A phenylalanine sits on a helix of a bacterial archease domain-containing protein, its greasy ring in a surface that also carries several acidic side chains. That protein is our target, and the binder is a helical miniprotein of 76 residues. All structures and binding changes here are computer predictions, not measurements.

Target sequence: MPYEFLEEVATADIAFVAQGKDLEAVFLAAGDATVNAMIFELETIALNEQRQFTLENDELDMLLFNYLQEFLYYKDSEQLLLLGQQVSIAQQNGLYHLEAIAKGETLDPDRHEQRVDVKAVTLHQFKLESTPEGWIAMVILDI

Starting binder: MNEEVIKFLREEIEDYKFEYAELAAEIYEAYKIIDDLDSNGEDSSKFKEILERLKEEQANVAEIIRELKQILRALQ

Co-folded model of the target and the binder:
Amino acid sequence: MPYEFLEEVATADIAFVAQGKDLEAVFLAAGDATVNAMIFELETIALNEQRQFTLENDELDMLLFNYLQEFLYYKDSEQLLLLGQQVSIAQQNGLYHLEAIAKGETLDPDRHEQRVDVKAVTLHQFKLESTPEGWIAMVILDI
Amino acid sequence: MNEEVIKFLREEIEDYKFEYAELAAEIYEAYKIIDDLDSNGEDSSKFKEILERLKEEQANVAEIIRELKQILRALQ
């Protein structure tokens, strides 16, 4: 299982742990978890529209923070539910470069069962670490 | 000597990172207010201006973080 939600500690937060065999896999898993916090079944999101974006940061955890924020920005600015499809991350001169392709559709309340709205990703207890099996991330979302 | 300055810069960078994250929540609130006003047929132009200012402020915080990291790197 690429991610799992942790038991609720407070009514204003939701937390998850995501994992992947490589950096791109844990980014994709964390992105899916962020959207799955809001939408009960990700499979109801048709992959009709595409967006591409790039991010840069010298810290991998901040790169992940910004990656997750992209899904919230599209949800808030365009009412567009996106799911990450492809992520590539390269490092050059101490700077990480991320390229992402995401697909989805405009929120439809009749087709997309909503769980909760996510206000923002927090940096509280934010973690992205390598492990012998790959990578693990811990994220707390502000709801 | 540099150890106290380095500690100060690291603390400042962390403080600005949290400010960056807090601005994301303010941007969310602005979007929700705009959406509510628009759906009621009310004028949202004032909050659209606030939204753009918040986005600019967040970009400025990101630039401050980059500059502080450059100074920190030069001391190490």

At the start, the binder's first helix lays Y20 and A21 against that phenylalanine, F65, while K69 on its second helix pairs with the target's D58 and E59. Each step mutates the baseline, meaning the best design so far, and is compared with it.

## Step 1: A21W and Y28D

Q: What do A21W and Y28D do on the binder's first helix?

A: Predicted affinity is lower, so the baseline stays. The binder shifts: position 21 leaves the target's F65 and L123 for Q69, E70 and Y73. D28 lands on the vacated hydrophobic patch, probably a poor home for a charge.

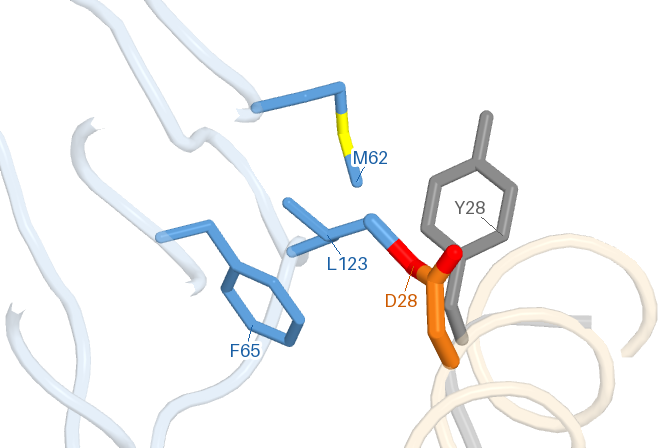
Y28D with the old binder laid onto the new pose, showing the old side chain in gray, the new in orange and target M62, F65 and L123 in blue. In every panel, a dashed line is a polar contact in that particular model; the text goes by what most predictions agree on, which may be fewer bonds.

## Step 2: A21L and Y28I

Q: How do two aliphatic mutations, A21L and Y28I, compare with the baseline?

A: The modelled interaction gets weaker. The binder again sits differently, with I28 on the target's F65 and L123 and L21 lacking a lasting partner. Leucine may be too large for alanine's spot.

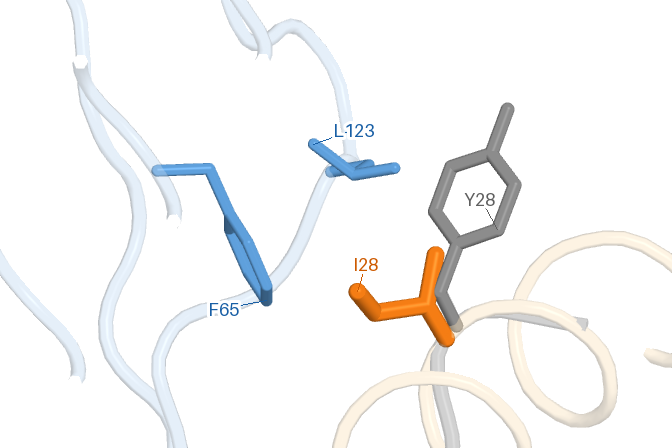
Y28I near target F65 and L123, with the old binder laid onto the new pose.

## Step 3: K17M and A21L

Q: What if A21L comes with K17M instead?

A: The pair is predicted to diminish binding sharply, and the binder cannot be placed reliably. In the baseline, K17 rests on the target's M62 and forms a salt bridge with E59. Methionine cannot supply that charge, which may compound crowding at 21.

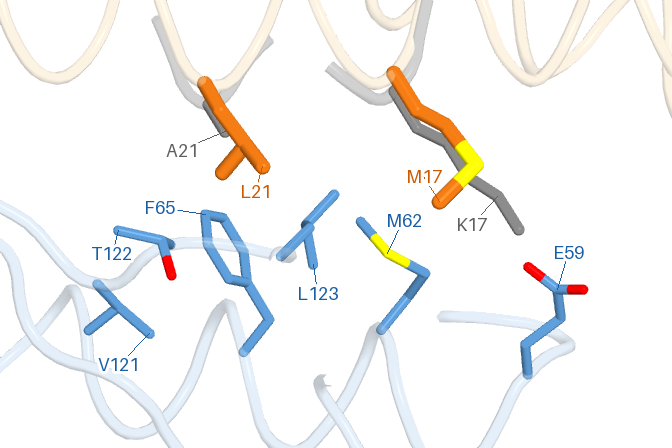
K17M and A21L laid onto the earlier pose, near target E59, M62, F65 and L123.

## Step 4: I27A and Q58D

Q: What about one mutation on each binder helix, I27A and Q58D?

A: Predicted affinity is much lower, with no dependable docking. Neither original residue holds a steady contact with the target, so contacts don't explain this. An effect on the binder's own fold is possible, since aspartate tends to destabilize helices.

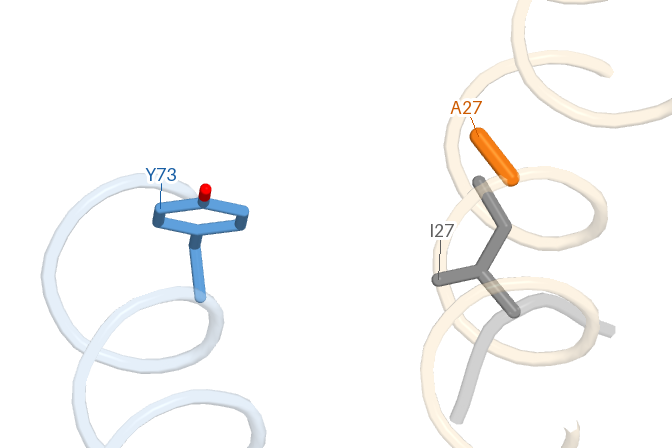
I27A beside target Y73.

## Step 5: E14L and D35Y

Q: What comes of replacing two first-helix acids through E14L and D35Y?

A: Predicted affinity is higher, and both mutations enter the baseline. Y35 lies against the target's Q79, where D35 had no regular partner. Position 14 stays out of contact, though shedding negative charge at either position may suit this acidic site. The binder's Y28 also moves from the target's D117 and K119 to Q69 and L72.

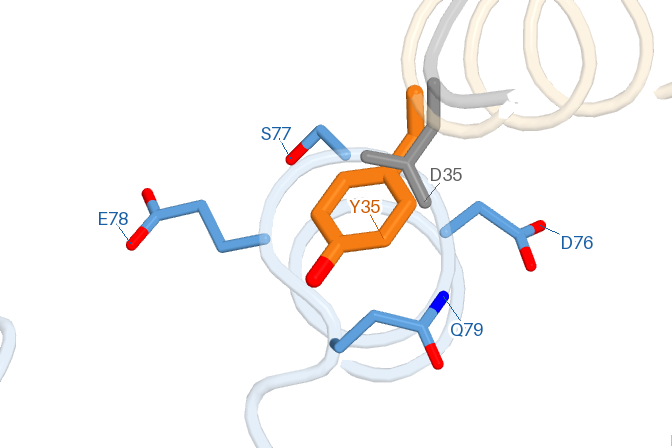
D35Y near target D76, S77, E78 and Q79, with the old binder laid onto the new pose.

## Step 6: A21V and Y35H

Q: How does the new baseline respond to A21V and Y35H?

A: The modelled interaction gets far weaker, and no clear binding arrangement emerges. Branched valine may fit badly against the target's F65 and L123, while histidine offers Q79 a smaller, more polar ring. Either could be responsible.

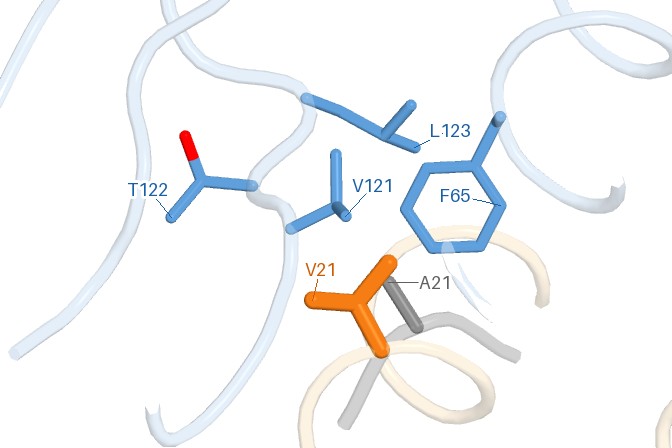
A21V among target F65, V121, T122 and L123.

## Step 7: Y20F and K32G

Q: What happens when Y20F removes a hydroxyl and K32G a whole side chain?

A: Predicted binding drops steeply, leaving the binder's position uncertain. Phenylalanine cannot make Y20's hydrogen bond to the target's N66. Glycine cannot reproduce K32's contact with D76 or its salt bridge to D117, and may also loosen the helix.

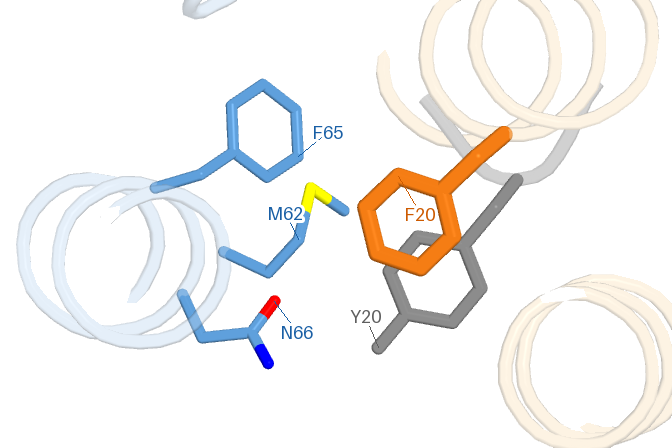
Y20F beside target M62, F65 and N66.

## Step 8: A21E and Y35T

Q: Where do the polar mutations A21E and Y35T lead?

A: To much lower predicted affinity, without a trustworthy pose. Glutamate would bring a charge against the target's hydrophobic F65 and L123, and threonine probably lacks tyrosine's reach toward Q79.

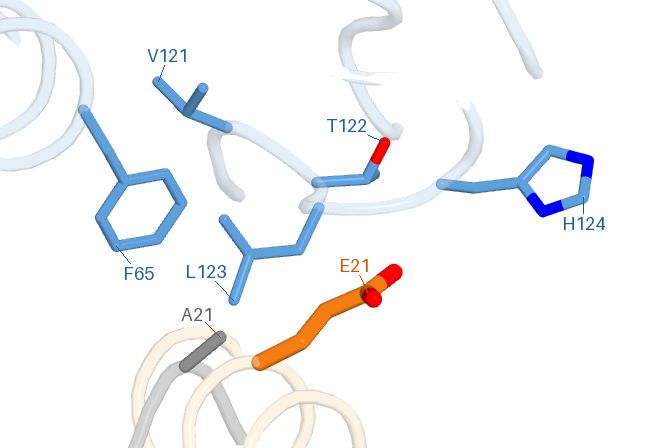
A21E among target F65, V121, T122, L123 and H124.

## Step 9: Y28R and Y35F

Q: What is the effect of exchanging two tyrosines through Y28R and Y35F?

A: The pair is predicted to boost binding and is carried forward. Y28 lay against the target's Q69, L72 and Y73. R28 keeps L72, forms a salt bridge with D76 and hydrogen-bonds to the backbone of V118 and K119. F35 still meets Q79, so that contact appears not to need a hydroxyl.

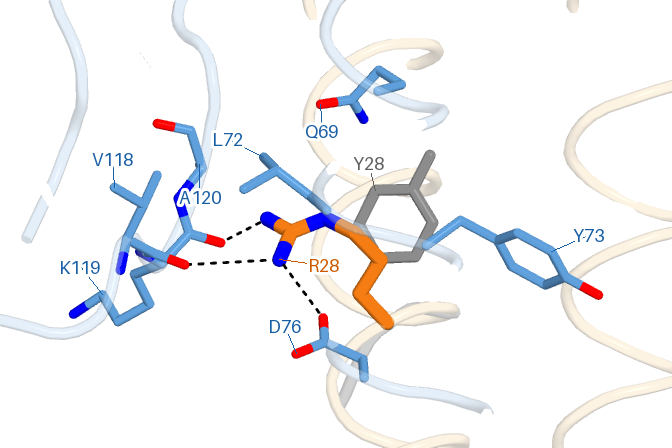
Y28R with target Q69, L72, Y73, D76, V118 and K119.

## Step 10: A25Q and F35I

Q: How do A25Q and F35I, both on the first helix, fare?

A: Predicted affinity is lower. Q25 presses on the target's K119 and A120, which alanine only grazed, but I35 meets S77 instead of Q79, and the binder's Y31 loses its contact with D76. Losing the ring at 35 may outweigh any gain at 25.

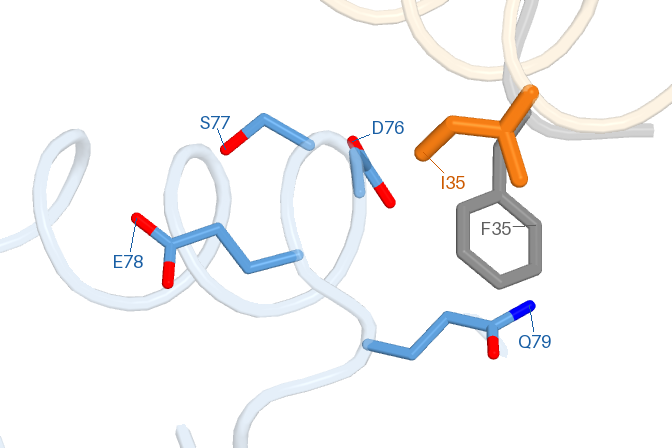
F35I beside target D76, S77, E78 and Q79.

## Step 11: K17W and Y20I

Q: What follows from K17W and Y20I, a helical turn apart?

A: The modelled interaction is far weaker, and the binder has no well-defined placement. The new side chains can form neither the salt bridge to the target's E59 nor the hydrogen bond to N66. Hydrophobic bulk near M62 and F65 seems an inadequate substitute.

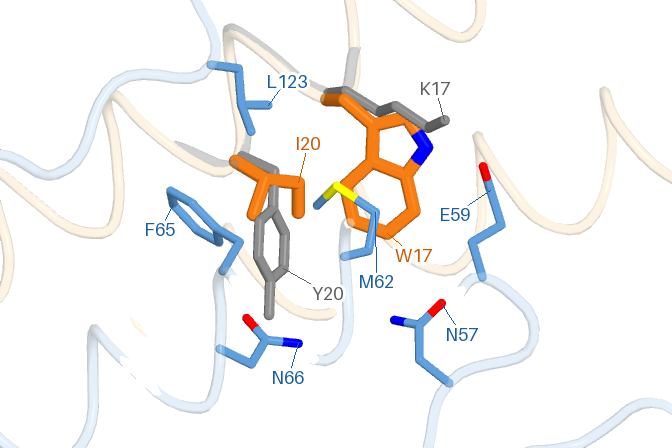
K17W and Y20I laid onto the earlier pose, near target E59, M62, F65 and N66.

## Step 12: R28G and Y31F

Q: What does trimming side chains with R28G and Y31F do?

A: The modelled interaction gets stronger, making this the baseline. G28 gives up arginine's salt bridge and hydrogen bonds and only brushes the target's Y73 and D76. F31 keeps tyrosine's contacts with Y73, D76 and S77. The contacts don't account for the gain, and neither mutation can be credited alone.

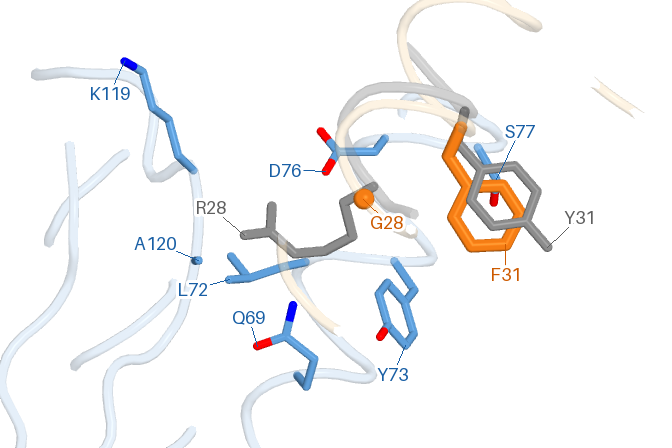
R28G and Y31F with target L72, Y73, D76, S77 and K119.

## Step 13: K17G and K32M

Q: What if two binder lysines are replaced, through K17G and K32M?

A: Predicted affinity falls a long way. The salt bridges to the target's E59 and D117 vanish and the binder relocates, with G17 skimming Y73 and M32 skimming L123 and H124. The charge pairs may help align the helix, though this step cannot say which matters.

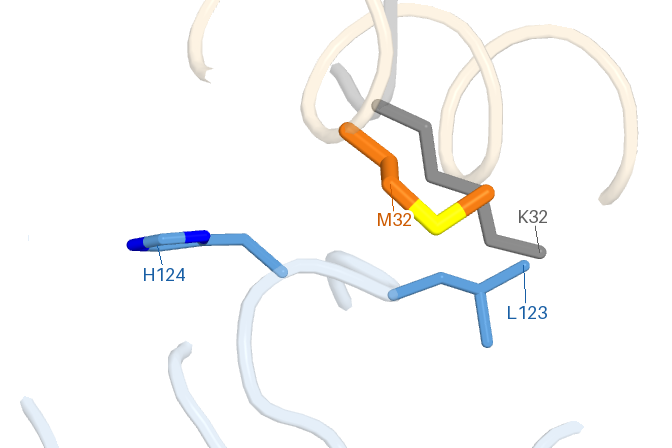
K32M near target L123 and H124, with the old binder laid onto the new pose.

## Step 14: K32H and F35V

Q: How do K32H and F35V affect the baseline?

A: They are predicted to diminish binding. H32 hydrogen-bonds to the target's D76 but loses the salt bridge to D117. Where F35 covered E78 and Q79, V35 makes only glancing contact with D76 and Q79, again suggesting that a short, branched side chain lacks the reach.

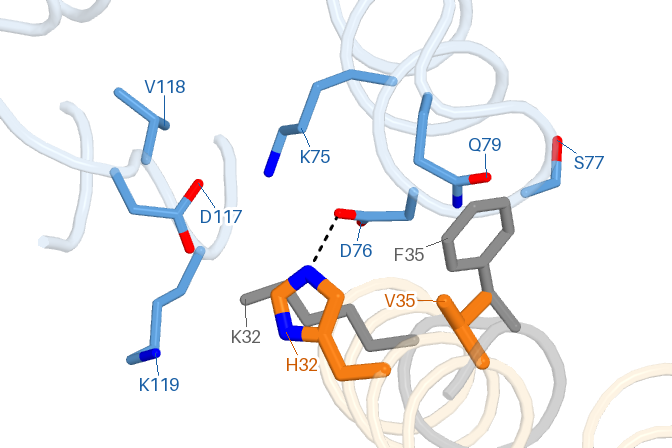
K32H and F35V with target K75, D76, Q79 and D117.

## Step 15: F31A and F35Y

Q: What about changing two phenylalanines with F31A and F35Y?

A: Predicted affinity is about the same, so the baseline stands. A31 still contacts the target's Y73, D76 and S77, and Y35 still covers E78 and Q79. The binder's K55 gains a hydrogen bond to Y73. A ring at 31 looks dispensable in this setting.

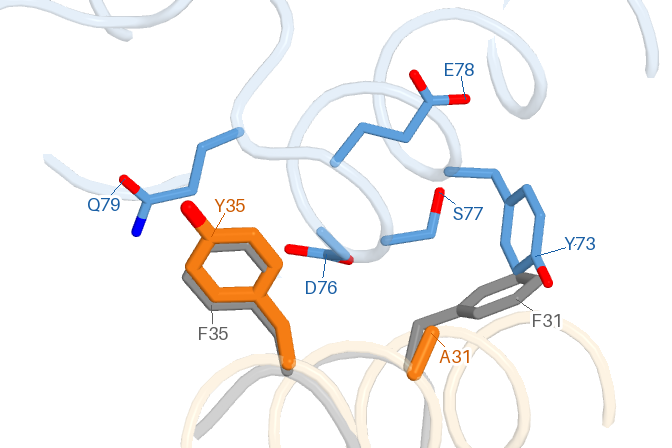
F35Y and F31A with target Y73, D76, S77, E78 and Q79.

## Step 16: A21N and F31E

Q: What results when A21N and F31E make two nonpolar positions polar?

A: Predicted binding is much weaker, and the docking is unresolved. Asparagine would put a larger, polar group against the target's F65 and L123, while glutamate at 31 may be repelled by D76.

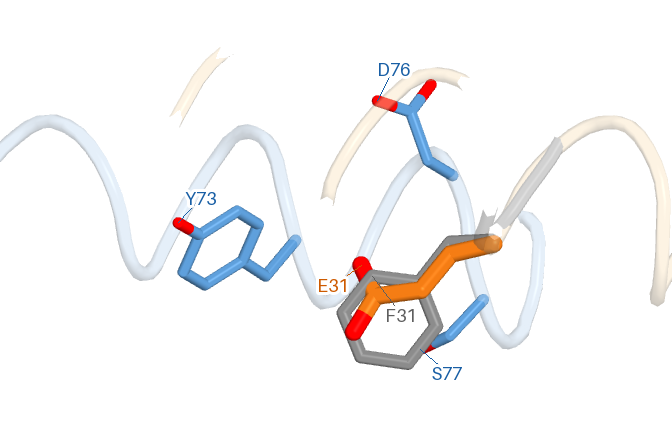
F31E laid onto the earlier pose, near target Y73, D76 and S77.

## Step 17: K32V and F35W

Q: How does the binder do with K32V and F35W?

A: The modelled interaction is essentially unchanged, and neither mutation is kept. W35 covers the target's E78 and Q79 as phenylalanine did. V32 still touches D76, losing both the salt bridge to D117 and a close approach to the like-charged K75, effects that may cancel.

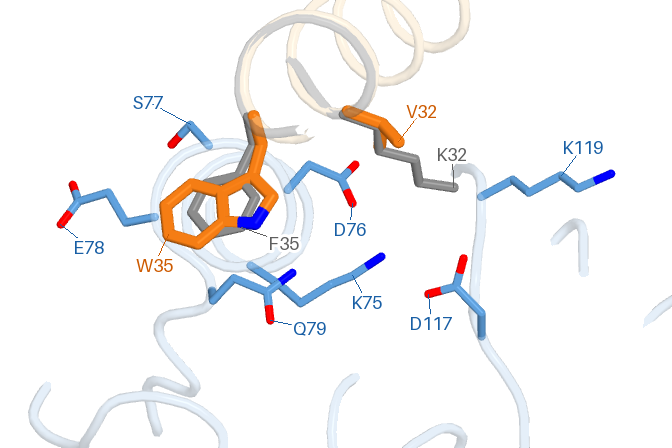
F35W and K32V with target K75, D76, E78, Q79 and D117.

## What the predictions favor

The best design is the baseline from step 12. It differs from the start by E14L, Y28G, Y31F and D35F, and its predicted affinity is far higher, with a confidently modelled interface.

Final binder: MNEEVIKFLREEILDYKFEYAELAAEIGEAFKIIFDLDSNGEDSSKFKEILERLKEEQANVAEIIRELKQILRALQ

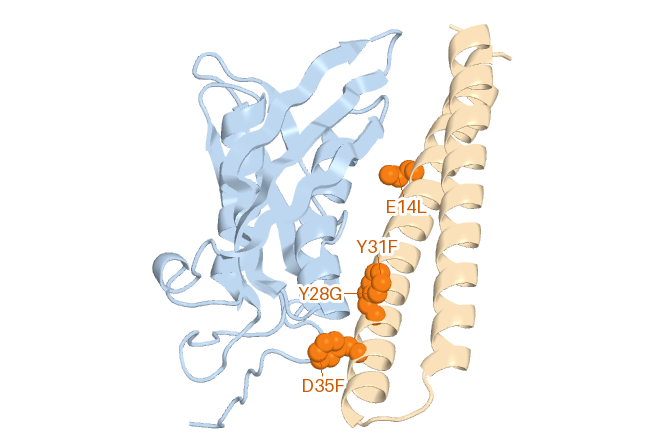
The final complex, with the target pale blue, the binder pale orange and side chains that differ from the start as orange spheres.

Mutations always come in pairs here, so each position's preference is an inference. The predictions favor a helix that covers the target's hydrophobic M62, F65 and L123 with binder K17, F18, Y20 and A21. Position 21 appears to need a tiny side chain, as every variant with something larger than alanine has lower predicted affinity. Polar contacts flank this patch: lysine at 17 pairs with the target's E59, tyrosine at 20 hydrogen-bonds to N66, and the binder's K69, never mutated, pairs with D58 and E59.

Further along, the binder's A24, I27 and F31 meet the target's Y73, and position 35 favors phenylalanine, tyrosine or tryptophan against E78 and Q79. There is more freedom nearby: glycine serves at 28, alanine can stand in at 31, and valine is tolerated at 32 alongside W35.

The predictions argue against bulk or charge at 21, giving up K17 or Y20, short branched side chains at 35 and, more tentatively, an acid at 31 facing the target's D76.